Student: What surface does the binder cover on this target, a glutaredoxin domain-containing protein from Candidatus Omnitrophica bacterium 4484_70.2?

The target sequence is MTNLKKDIYLKLMEEIILFSGEGCPACDEVKKHLKNPSRIKIVDVTKDEDYARLAFENDILAIPTVAIKTSDGIKKCELKFEGNTVKAKCGNKEIIL

The starting antibody Fv is VH: EVQLVESGGGLVKPGGSLRLSCAASGFTFGNYAYSWVRQTPEKRLEWVATIWIGGSITYFPDSVQGRFTISRDNAKNSLYLQMNSLRAEDTAVYYCAREYNSDGGEQGFSWGQGTTVTVSS VL: DIVMTQTPLSLSVTPGQPASISCKSSQSLLKSDGDNRLNWYLQKPGQSPQLLIYLASKRASGVPDRFSGSGSGTDFTLKISRVEAEDVGVYYCLQTYNLLRTFGGGTKVEIK

The two are predicted to dock like this:
Amino acid sequence: MTNLKKDIYLKLMEEIILFSGEGCPACDEVKKHLKNPSRIKIVDVTKDEDYARLAFENDILAIPTVAIKTSDGIKKCELKFEGNTVKAKCGNKEIIL
Amino acid sequence: EVQLVESGGGLVKPGGSLRLSCAASGFTFGNYAYSWVRQTPEKRLEWVATIWIGGSITYFPDSVQGRFTISRDNAKNSLYLQMNSLRAEDTAVYYCAREYNSDGGEQGFSWGQGTTVTVSS
Amino acid sequence: DIVMTQTPLSLSVTPGQPASISCKSSQSLLKSDGDNRLNWYLQKPGQSPQLLIYLASKRASGVPDRFSGSGSGTDFTLKISRVEAEDVGVYYCLQTYNLLRTFGGGTKVEIK
């Protein structure tokens, strides 16, 4: 497997996480507008201490927050509403959620 | 639009206790982590407590560990700092801080106005 | 604990002239995501601190573009390209690399 093919393969293994919780109207608004809900791991950080610790350790200090998890770590994304679409800007690329 | 208003400061003798409150408005209180940061008379800034979004994770520096407790009441949009066994070196202006500066994900404190605690004989 | 050292302790600047403030950390603030966990705050006289720069180089909303942050690892700089009267106050760096957040000692900026 060439380095380019390996890089593409690792990119396809990316996990998109939505950190969320109960009693969060902004979280509910994001969930309502997801185009690809099956691709997104939705996490309740108010109930699951393991995910709460993961979020805290990675500077996720507010909800809703979207992040990409890979073998190299977690990258926090900027969440954007554009009309009826919710996007995540993760570095220099955008993902339609 | 973000407002954080501290109260409960005052003069207290060494060994005494004081409870600070922070009333929040203009945003969804429950969605954020919060900290208390104090400013000494020498104008040094010191972080003194953090409470995370769910409220189950709290964190303190050694200088206040075991003496200070941080708590939140999401129904009242309020953050609290319980300070026990106060010492002269705890004299400071205490700021309530929301962990994000804006809802757009800027990583920094939004600060309240501060409340003054003086620990003196 | 991560020690944050700011220099100078104070500086006096003629309006319209540049200013530069250094912040050095006792260990690297660079995390595996490629961002340095270093913020800059300004406390104007009689006010609470306000965020200027986060992640070493990103300007907070509403902060004029005459403010810029640079540096990586252990050495960081805040620059003001043209100091204005409203820029007076005390500047603080803050590391957020670990949960034991620590501030620099502050740099007082005055107009002369």

Tutor: It covers a helix, the loop that follows it, and the edge of a nearby strand. Every structure and every effect on binding here comes from computation, with no experiment behind it. Numbering runs sequentially along each chain. HC and LC mark the binder's heavy and light chains, and residues without either label are the target's.

Student: What happens with HC tyrosine 100 to methionine?

Tutor: The tyrosine lies against Leu61 and Ala62 and hydrogen-bonds to Lys76 and the Asp59 backbone. The mutation is predicted to be tolerated. Methionine only grazes Leu61, and HC Gln107 loses Lys76, so these bonds seem dispensable. The starting design remains the running best.

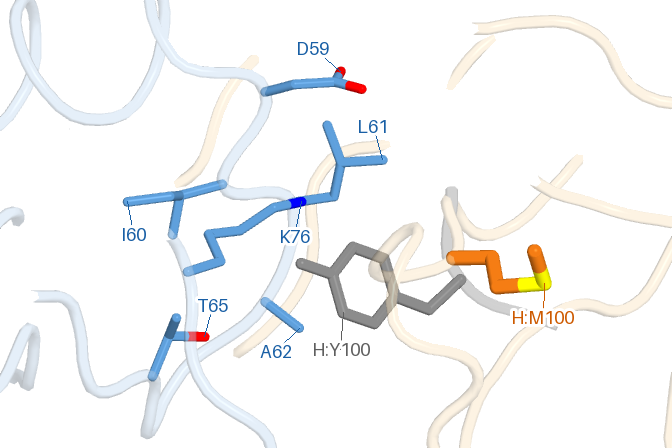
HC tyrosine 100 to methionine near target Asp59, Leu61, Ala62 and Lys76, with the old side chain gray, the new one orange and the target blue. These views use one predicted model apiece and draw its polar contacts as dashes; some don't hold up in repeat predictions, and the text doesn't count them.

Student: And HC glycine 54 to leucine with HC tyrosine 100 to threonine?

Tutor: The glycine just brushes Thr46, and the tyrosine has the contacts described above. This candidate is predicted to bind better and becomes the running best. Leucine reaches Thr46, Glu49 and Ala52, while threonine keeps only Leu61, and HC Gln107 again loses Lys76. The added packing against the helix may explain the gain, though neither mutation is isolated.

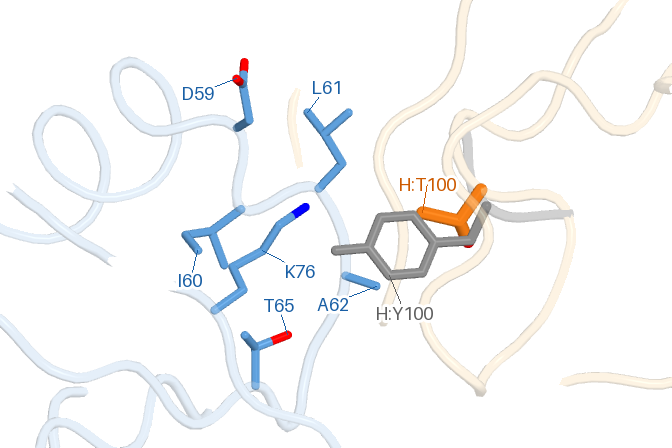
HC tyrosine 100 to threonine beside target Asp59, Leu61, Ala62 and Lys76.

Student: What about HC isoleucine 53 to aspartate plus HC isoleucine 57 to proline?

Tutor: HC Ile53 nestles among Val45, Leu61, Ala62 and Ile63, and HC Ile57 meets Ala52 and Phe56. The predicted loss is large, and no reliable bound structure emerges. Burying a charge among nonpolar residues is probably costly, and proline could distort the binder's loop.

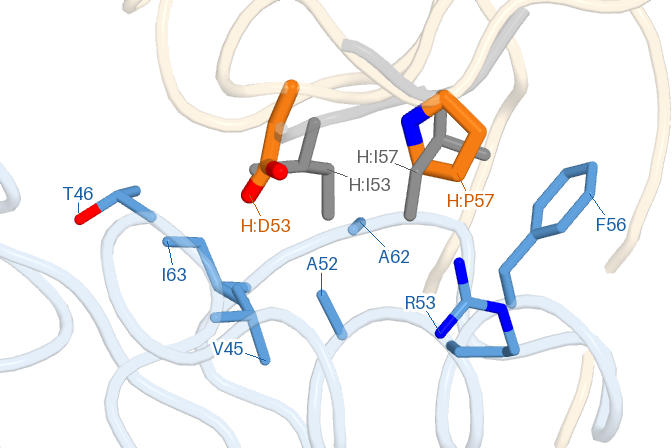
HC isoleucine 53 to aspartate and isoleucine 57 to proline, laid onto the earlier pose near target Val45, Ala52, Phe56 and Ile63.

Student: How does HC tyrosine 32 to glutamate fare with LC leucine 99 to valine?

Tutor: The tyrosine rests on Ala62 and the leucine on Phe56. The pair is predicted to be very damaging. Both replacements keep those partners, but HC Ile57 loses Phe56 and HC Thr100 loses Leu61, while HC Trp52 picks up Leu61. Glutamate may suit this nonpolar spot poorly, or valine may be too short.

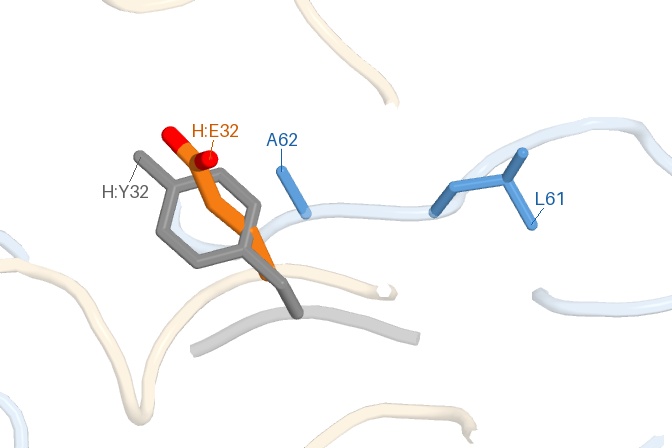
HC tyrosine 32 to glutamate next to target Leu61 and Ala62.

Student: Suppose we take HC asparagine 31 to aspartate and HC tyrosine 59 to tryptophan?

Tutor: The asparagine touches Cys24 and Ile63, with a main-chain hydrogen bond to the latter, and the tyrosine contacts Phe56. This candidate is predicted to bind far worse. Its placement on the target is uncertain, so a charge beside Ile63 and crowding at Phe56 are only possible explanations.

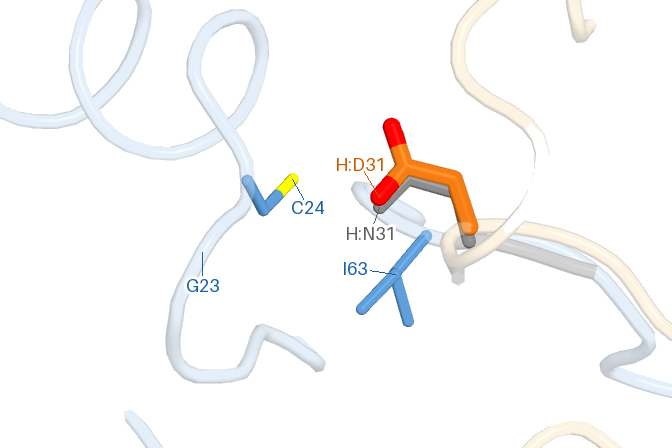
HC asparagine 31 to aspartate by target Gly23, Cys24 and Ile63.

Student: And HC asparagine 31 to serine with HC isoleucine 57 to valine?

Tutor: These residues sit against Cys24 and Ile63, and against Ala52 and Phe56, respectively. Predicted binding is about unchanged, so neither mutation is kept. Serine preserves the backbone bond to Ile63, which needs no particular side chain, and valine still reaches Phe56. The lost Cys24 and Ala52 contacts appear minor.

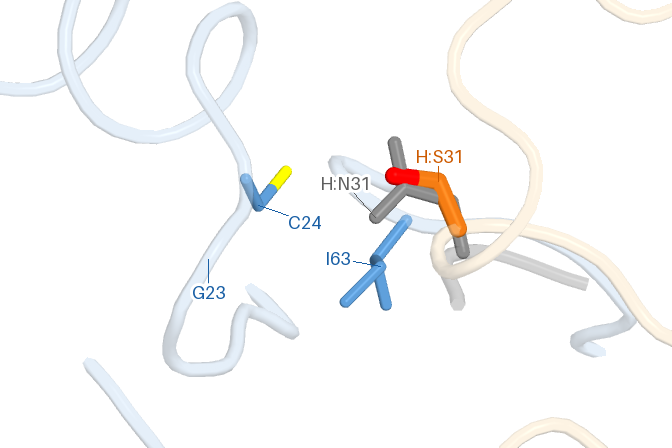
HC asparagine 31 to serine by target Gly23, Cys24 and Ile63.

Student: What if HC isoleucine 57 to valine comes with HC serine 56 to asparagine?

Tutor: The isoleucine meets Ala52 and Phe56, while the serine hardly reaches Glu49. A large loss is predicted, with no trustworthy pose. Since valine is tolerated in the previous pairing, suspicion falls on asparagine, though the contacts offer no reason.

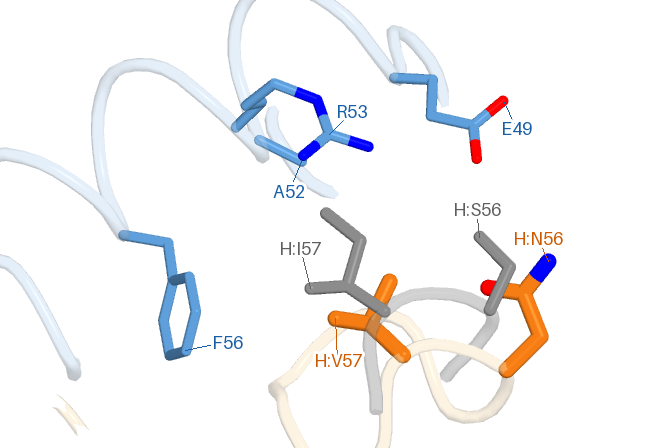
HC serine 56 to asparagine and isoleucine 57 to valine near target Glu49, Ala52, Arg53 and Phe56.

Student: How about HC isoleucine 53 to phenylalanine and LC serine 32 to tyrosine?

Tutor: The isoleucine occupies the patch of Val45, Leu61, Ala62 and Ile63, and the serine skims Asp72. Together the mutations are predicted to be damaging. Tyrosine adds hydrogen bonds to the backbone from Gly73 to Lys75, but phenylalanine misses Ile63, and HC Trp52 loses Val45 and its bond to the Ile60 backbone. The ring may fit badly enough to outweigh the additions.

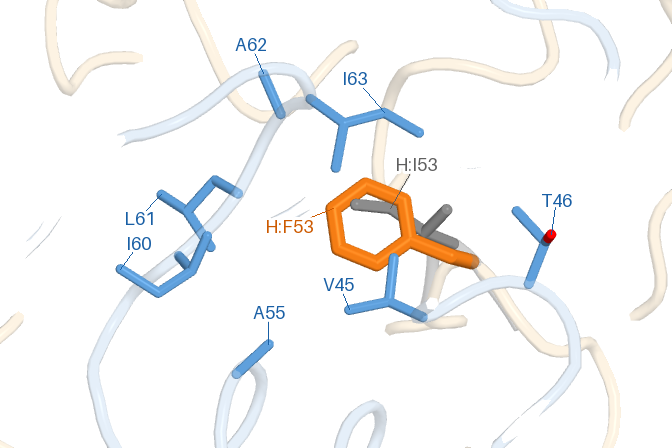
HC isoleucine 53 to phenylalanine among target Val45, Leu61, Ala62 and Ile63.

Student: What comes of HC tyrosine 32 to asparagine with LC aspartate 35 to glycine?

Tutor: The tyrosine covers Ala62, and the aspartate forms a salt bridge with Lys75. The candidate is predicted to bind worse. Asparagine only brushes Leu61 and Ala62, and glycine has no stable contact, although LC Asp33 now leans on Lys75. Either the reduced packing or the missing charge pair could be responsible.

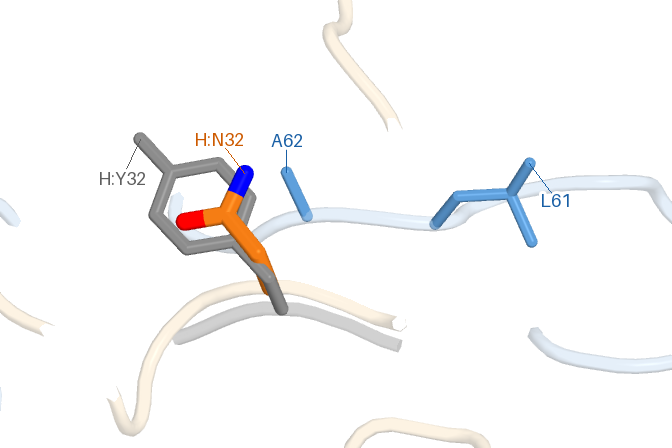
HC tyrosine 32 to asparagine next to target Leu61 and Ala62.

Student: And HC alanine 33 to arginine with LC arginine 101 to leucine?

Tutor: The alanine presses against Leu61, and their backbones share a hydrogen bond. LC Arg101 only grazes Leu61. This is predicted to be severely damaging, and the complex cannot be modelled with confidence. A long, charged side chain probably has no room where alanine sits, though the leucine may contribute.

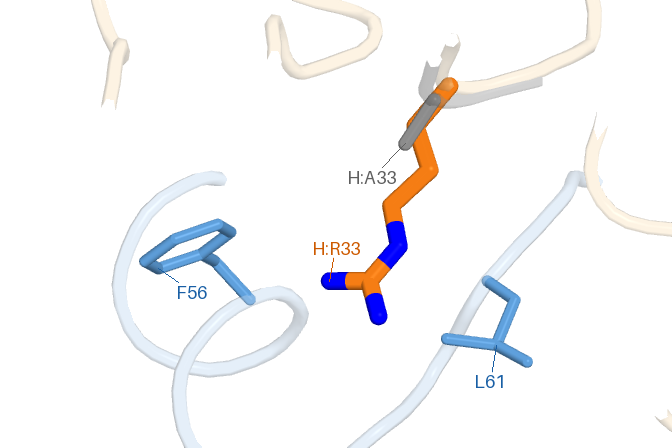
HC alanine 33 to arginine near target Phe56 and Leu61.

Student: What of HC tyrosine 32 to valine plus LC leucine 99 to tyrosine?

Tutor: The original partners are Ala62 and Phe56, respectively. Here the predicted loss is large. Both contacts survive, and LC Ser32 gains a bond to the Asp72 backbone, so the contacts don't explain it. Each candidate replacing HC Tyr32 has fared poorly, hinting that its ring matters, but each carries a second mutation.

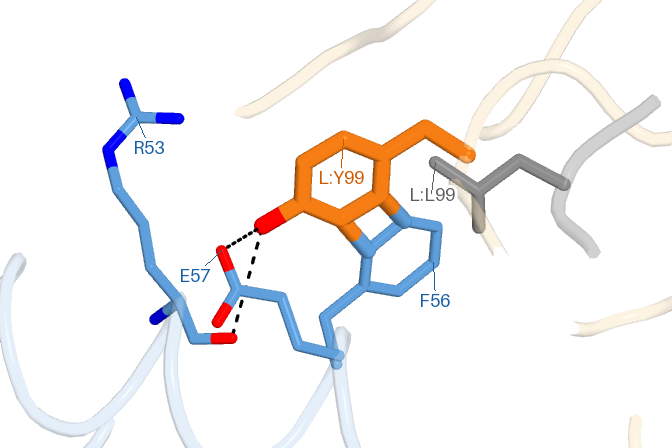
LC leucine 99 to tyrosine facing target Arg53, Phe56 and Glu57.

Student: What does LC leucine 99 to lysine do alone?

Tutor: The leucine's partner is Phe56. Lysine is predicted to be advantageous, and this candidate becomes the running best. It still lies against Phe56, and adds a hydrogen bond to that residue's backbone and a salt bridge with Asp59. Its hydrocarbon stem and charged tip seem to suit an aromatic ring bordered by an acid.

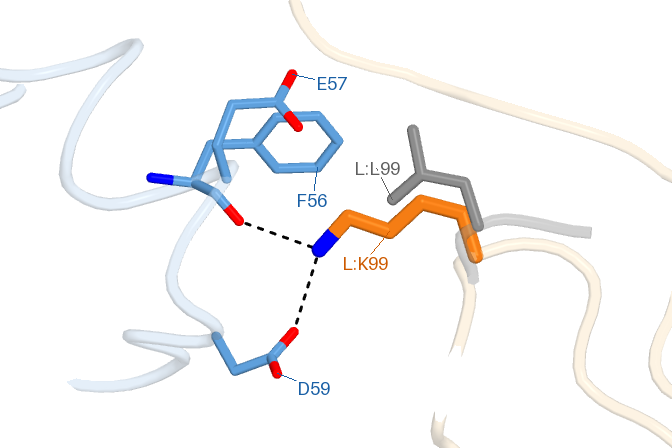
LC leucine 99 to lysine facing target Phe56, Glu57 and Asp59.

Student: And LC arginine 101 to lysine?

Tutor: The arginine is only marginally in contact with Leu61. The swap is predicted to be tolerated, but isn't carried forward. Lysine makes no lasting contact. Elsewhere, LC Tyr54 gains a hydrogen bond to Glu78, while HC Trp52 loses Val45 and HC Ile53 loses Ile63, shifts that may roughly cancel.

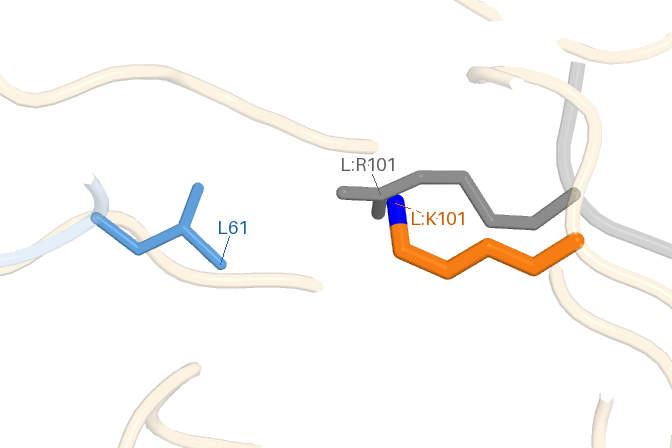
LC arginine 101 to lysine near target Leu61.

Student: What about reverting HC leucine 54 to glycine and LC lysine 99 to leucine?

Tutor: In the running best, the leucine lightly touches Val45, Thr46 and Ala52, and the lysine engages Phe56 and Asp59. Reverting is predicted to be damaging. Glycine just brushes Thr46, and the restored leucine keeps Phe56 without the polar bonds. That fits lysine's earlier benefit, but leaves the share of HC Leu54 unresolved.

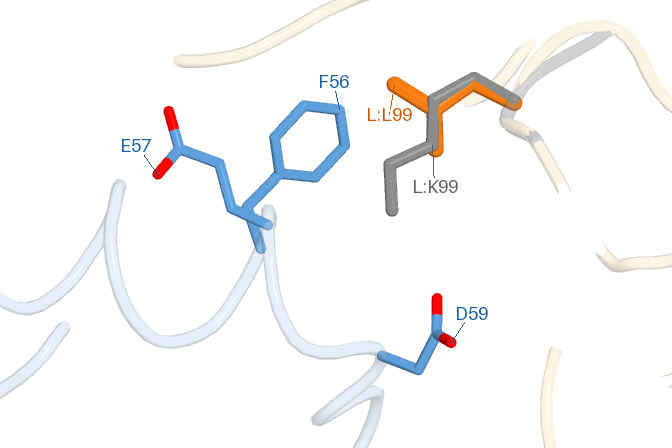
LC lysine 99 to leucine facing target Phe56, Glu57 and Asp59.

Student: How does LC lysine 31 to leucine turn out?

Tutor: This lysine also forms a salt bridge with Asp59. Predicted binding stays about level, and the running best stands. Leucine has no steady partner, so this bridge looks expendable, perhaps because LC Lys99 already pairs with Asp59.

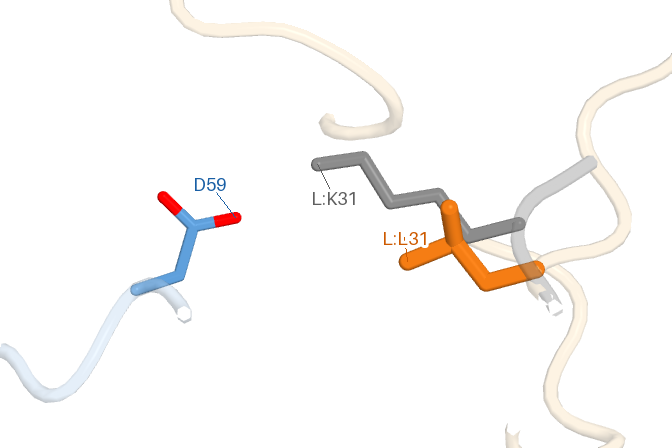
LC lysine 31 to leucine near target Asp59.

Student: And HC isoleucine 57 to leucine with LC aspartate 33 to tyrosine?

Tutor: The isoleucine contacts Phe56, and the aspartate's backbone hydrogen-bonds to Lys75. The pair is predicted to be neutral and isn't adopted. Leucine keeps Phe56 and tyrosine settles against Ile74 and Lys75, but HC Ile53 loses Leu61 and LC Lys31 its salt bridge. The new packing may merely offset those losses.

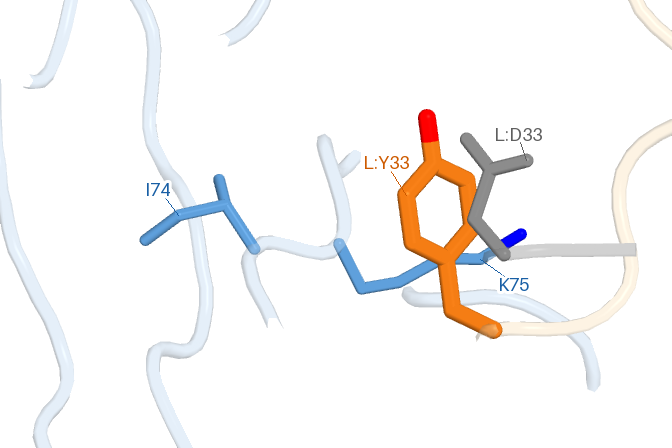
LC aspartate 33 to tyrosine beside target Ile74 and Lys75.

Student: What follows from HC alanine 33 to isoleucine with LC lysine 99 to glycine?

Tutor: The alanine holds Leu61 by packing and a backbone bond, and the lysine spans Phe56 and Asp59. This candidate is predicted to bind much worse. Isoleucine keeps Leu61 and reaches Phe56, but HC Trp52, HC Ile53 and HC Ile57 each lose a contact, and glycine gives up the lysine's bonds. Crowding and the missing charge probably outweigh new contacts elsewhere, such as LC Lys31 bonding to the Glu57 backbone.

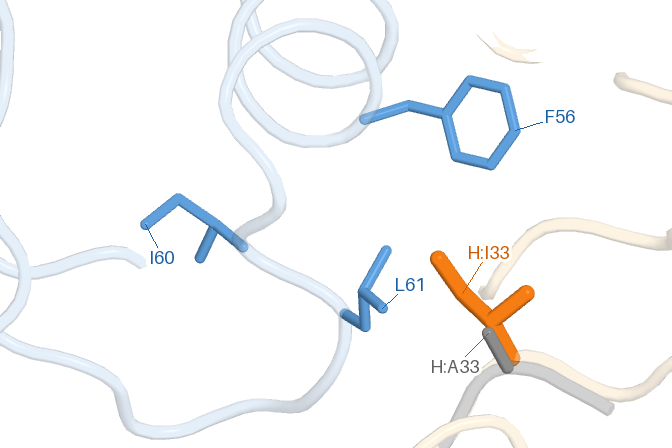
HC alanine 33 to isoleucine near target Phe56, Ile60 and Leu61.

Student: And HC tryptophan 52 to alanine with HC aspartate 103 to asparagine?

Tutor: The tryptophan spreads over Val45, Ala52, Ala55 and Phe56 and hydrogen-bonds to the Ile60 backbone, whereas the aspartate has no stable contact. The result is a predicted gain, making this the running best. Alanine scarcely reaches Phe56, but HC Thr50 now meets it, and HC Leu54 settles on Glu49 and Ala52. HC Ile57 and LC Lys99 lose Phe56, while asparagine forms a main-chain bond with Leu79. Removing bulk may let the binder reseat, or removing a charge may ease its approach to the strand; the two cannot be separated.

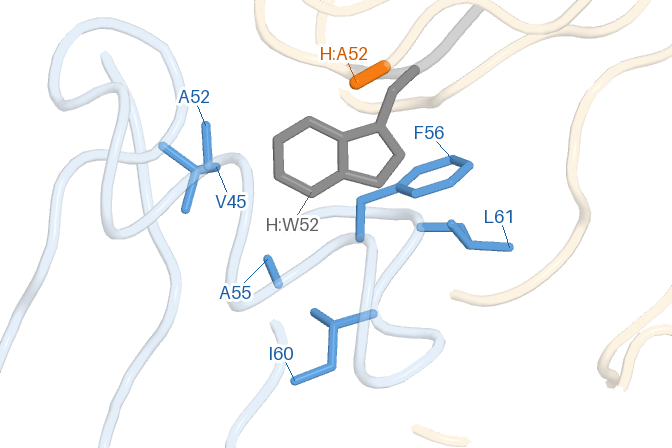
HC tryptophan 52 to alanine near target Val45, Ala52, Ala55, Phe56 and Ile60.

Student: Which design is best overall?

Tutor: That last candidate, which is predicted to bind far better than the start and has a confidently modelled interface. It carries HC Ala52, HC Leu54, HC Thr100, HC Asn103 and LC Lys99.

Its sequence is VH: EVQLVESGGGLVKPGGSLRLSCAASGFTFGNYAYSWVRQTPEKRLEWVATIAILGSITYFPDSVQGRFTISRDNAKNSLYLQMNSLRAEDTAVYYCARETNSNGGEQGFSWGQGTTVTVSS VL: DIVMTQTPLSLSVTPGQPASISCKSSQSLLKSDGDNRLNWYLQKPGQSPQLLIYLASKRASGVPDRFSGSGSGTDFTLKISRVEAEDVGVYYCLQTYNKLRTFGGGTKVEIK

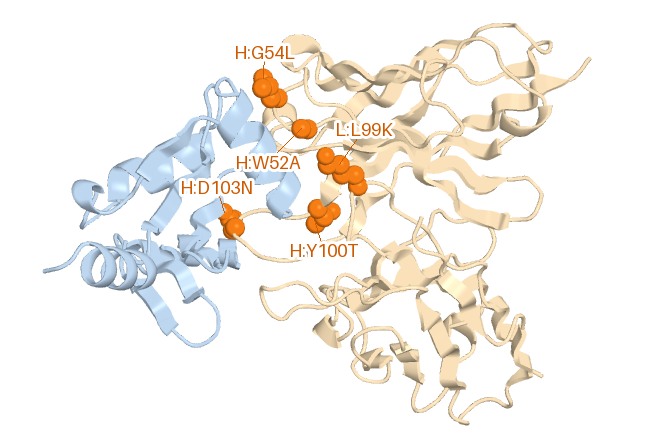
The whole final complex, with the target pale blue, the binder pale orange and the side chains that differ from the start as orange spheres.

Student: So what does this target want from a binder?

Tutor: The predictions favor a close nonpolar fit around Leu61, Ala62 and Ile63, with backbone bonds from HC positions 31 and 33. That means asparagine or serine at HC 31, tyrosine at HC 32, small alanine at HC 33 and isoleucine at HC 53. Along the helix, they favor aliphatic side chains at HC 54 and 57, with HC Thr50 and HC Tyr59 against Phe56. Large rings appear unnecessary at HC 52 and 100.

Near Asp59 they favor positive charge: LC Lys99 gives the only gain traced to a single mutation, although in the final model the clear salt bridges come from LC Lys31 and LC Arg37. HC Asn103 adds a backbone bond at the strand.

They disfavor charge or extra bulk against the nonpolar loop, and proline at HC 57 or asparagine at HC 56, though all these warnings come from paired mutations.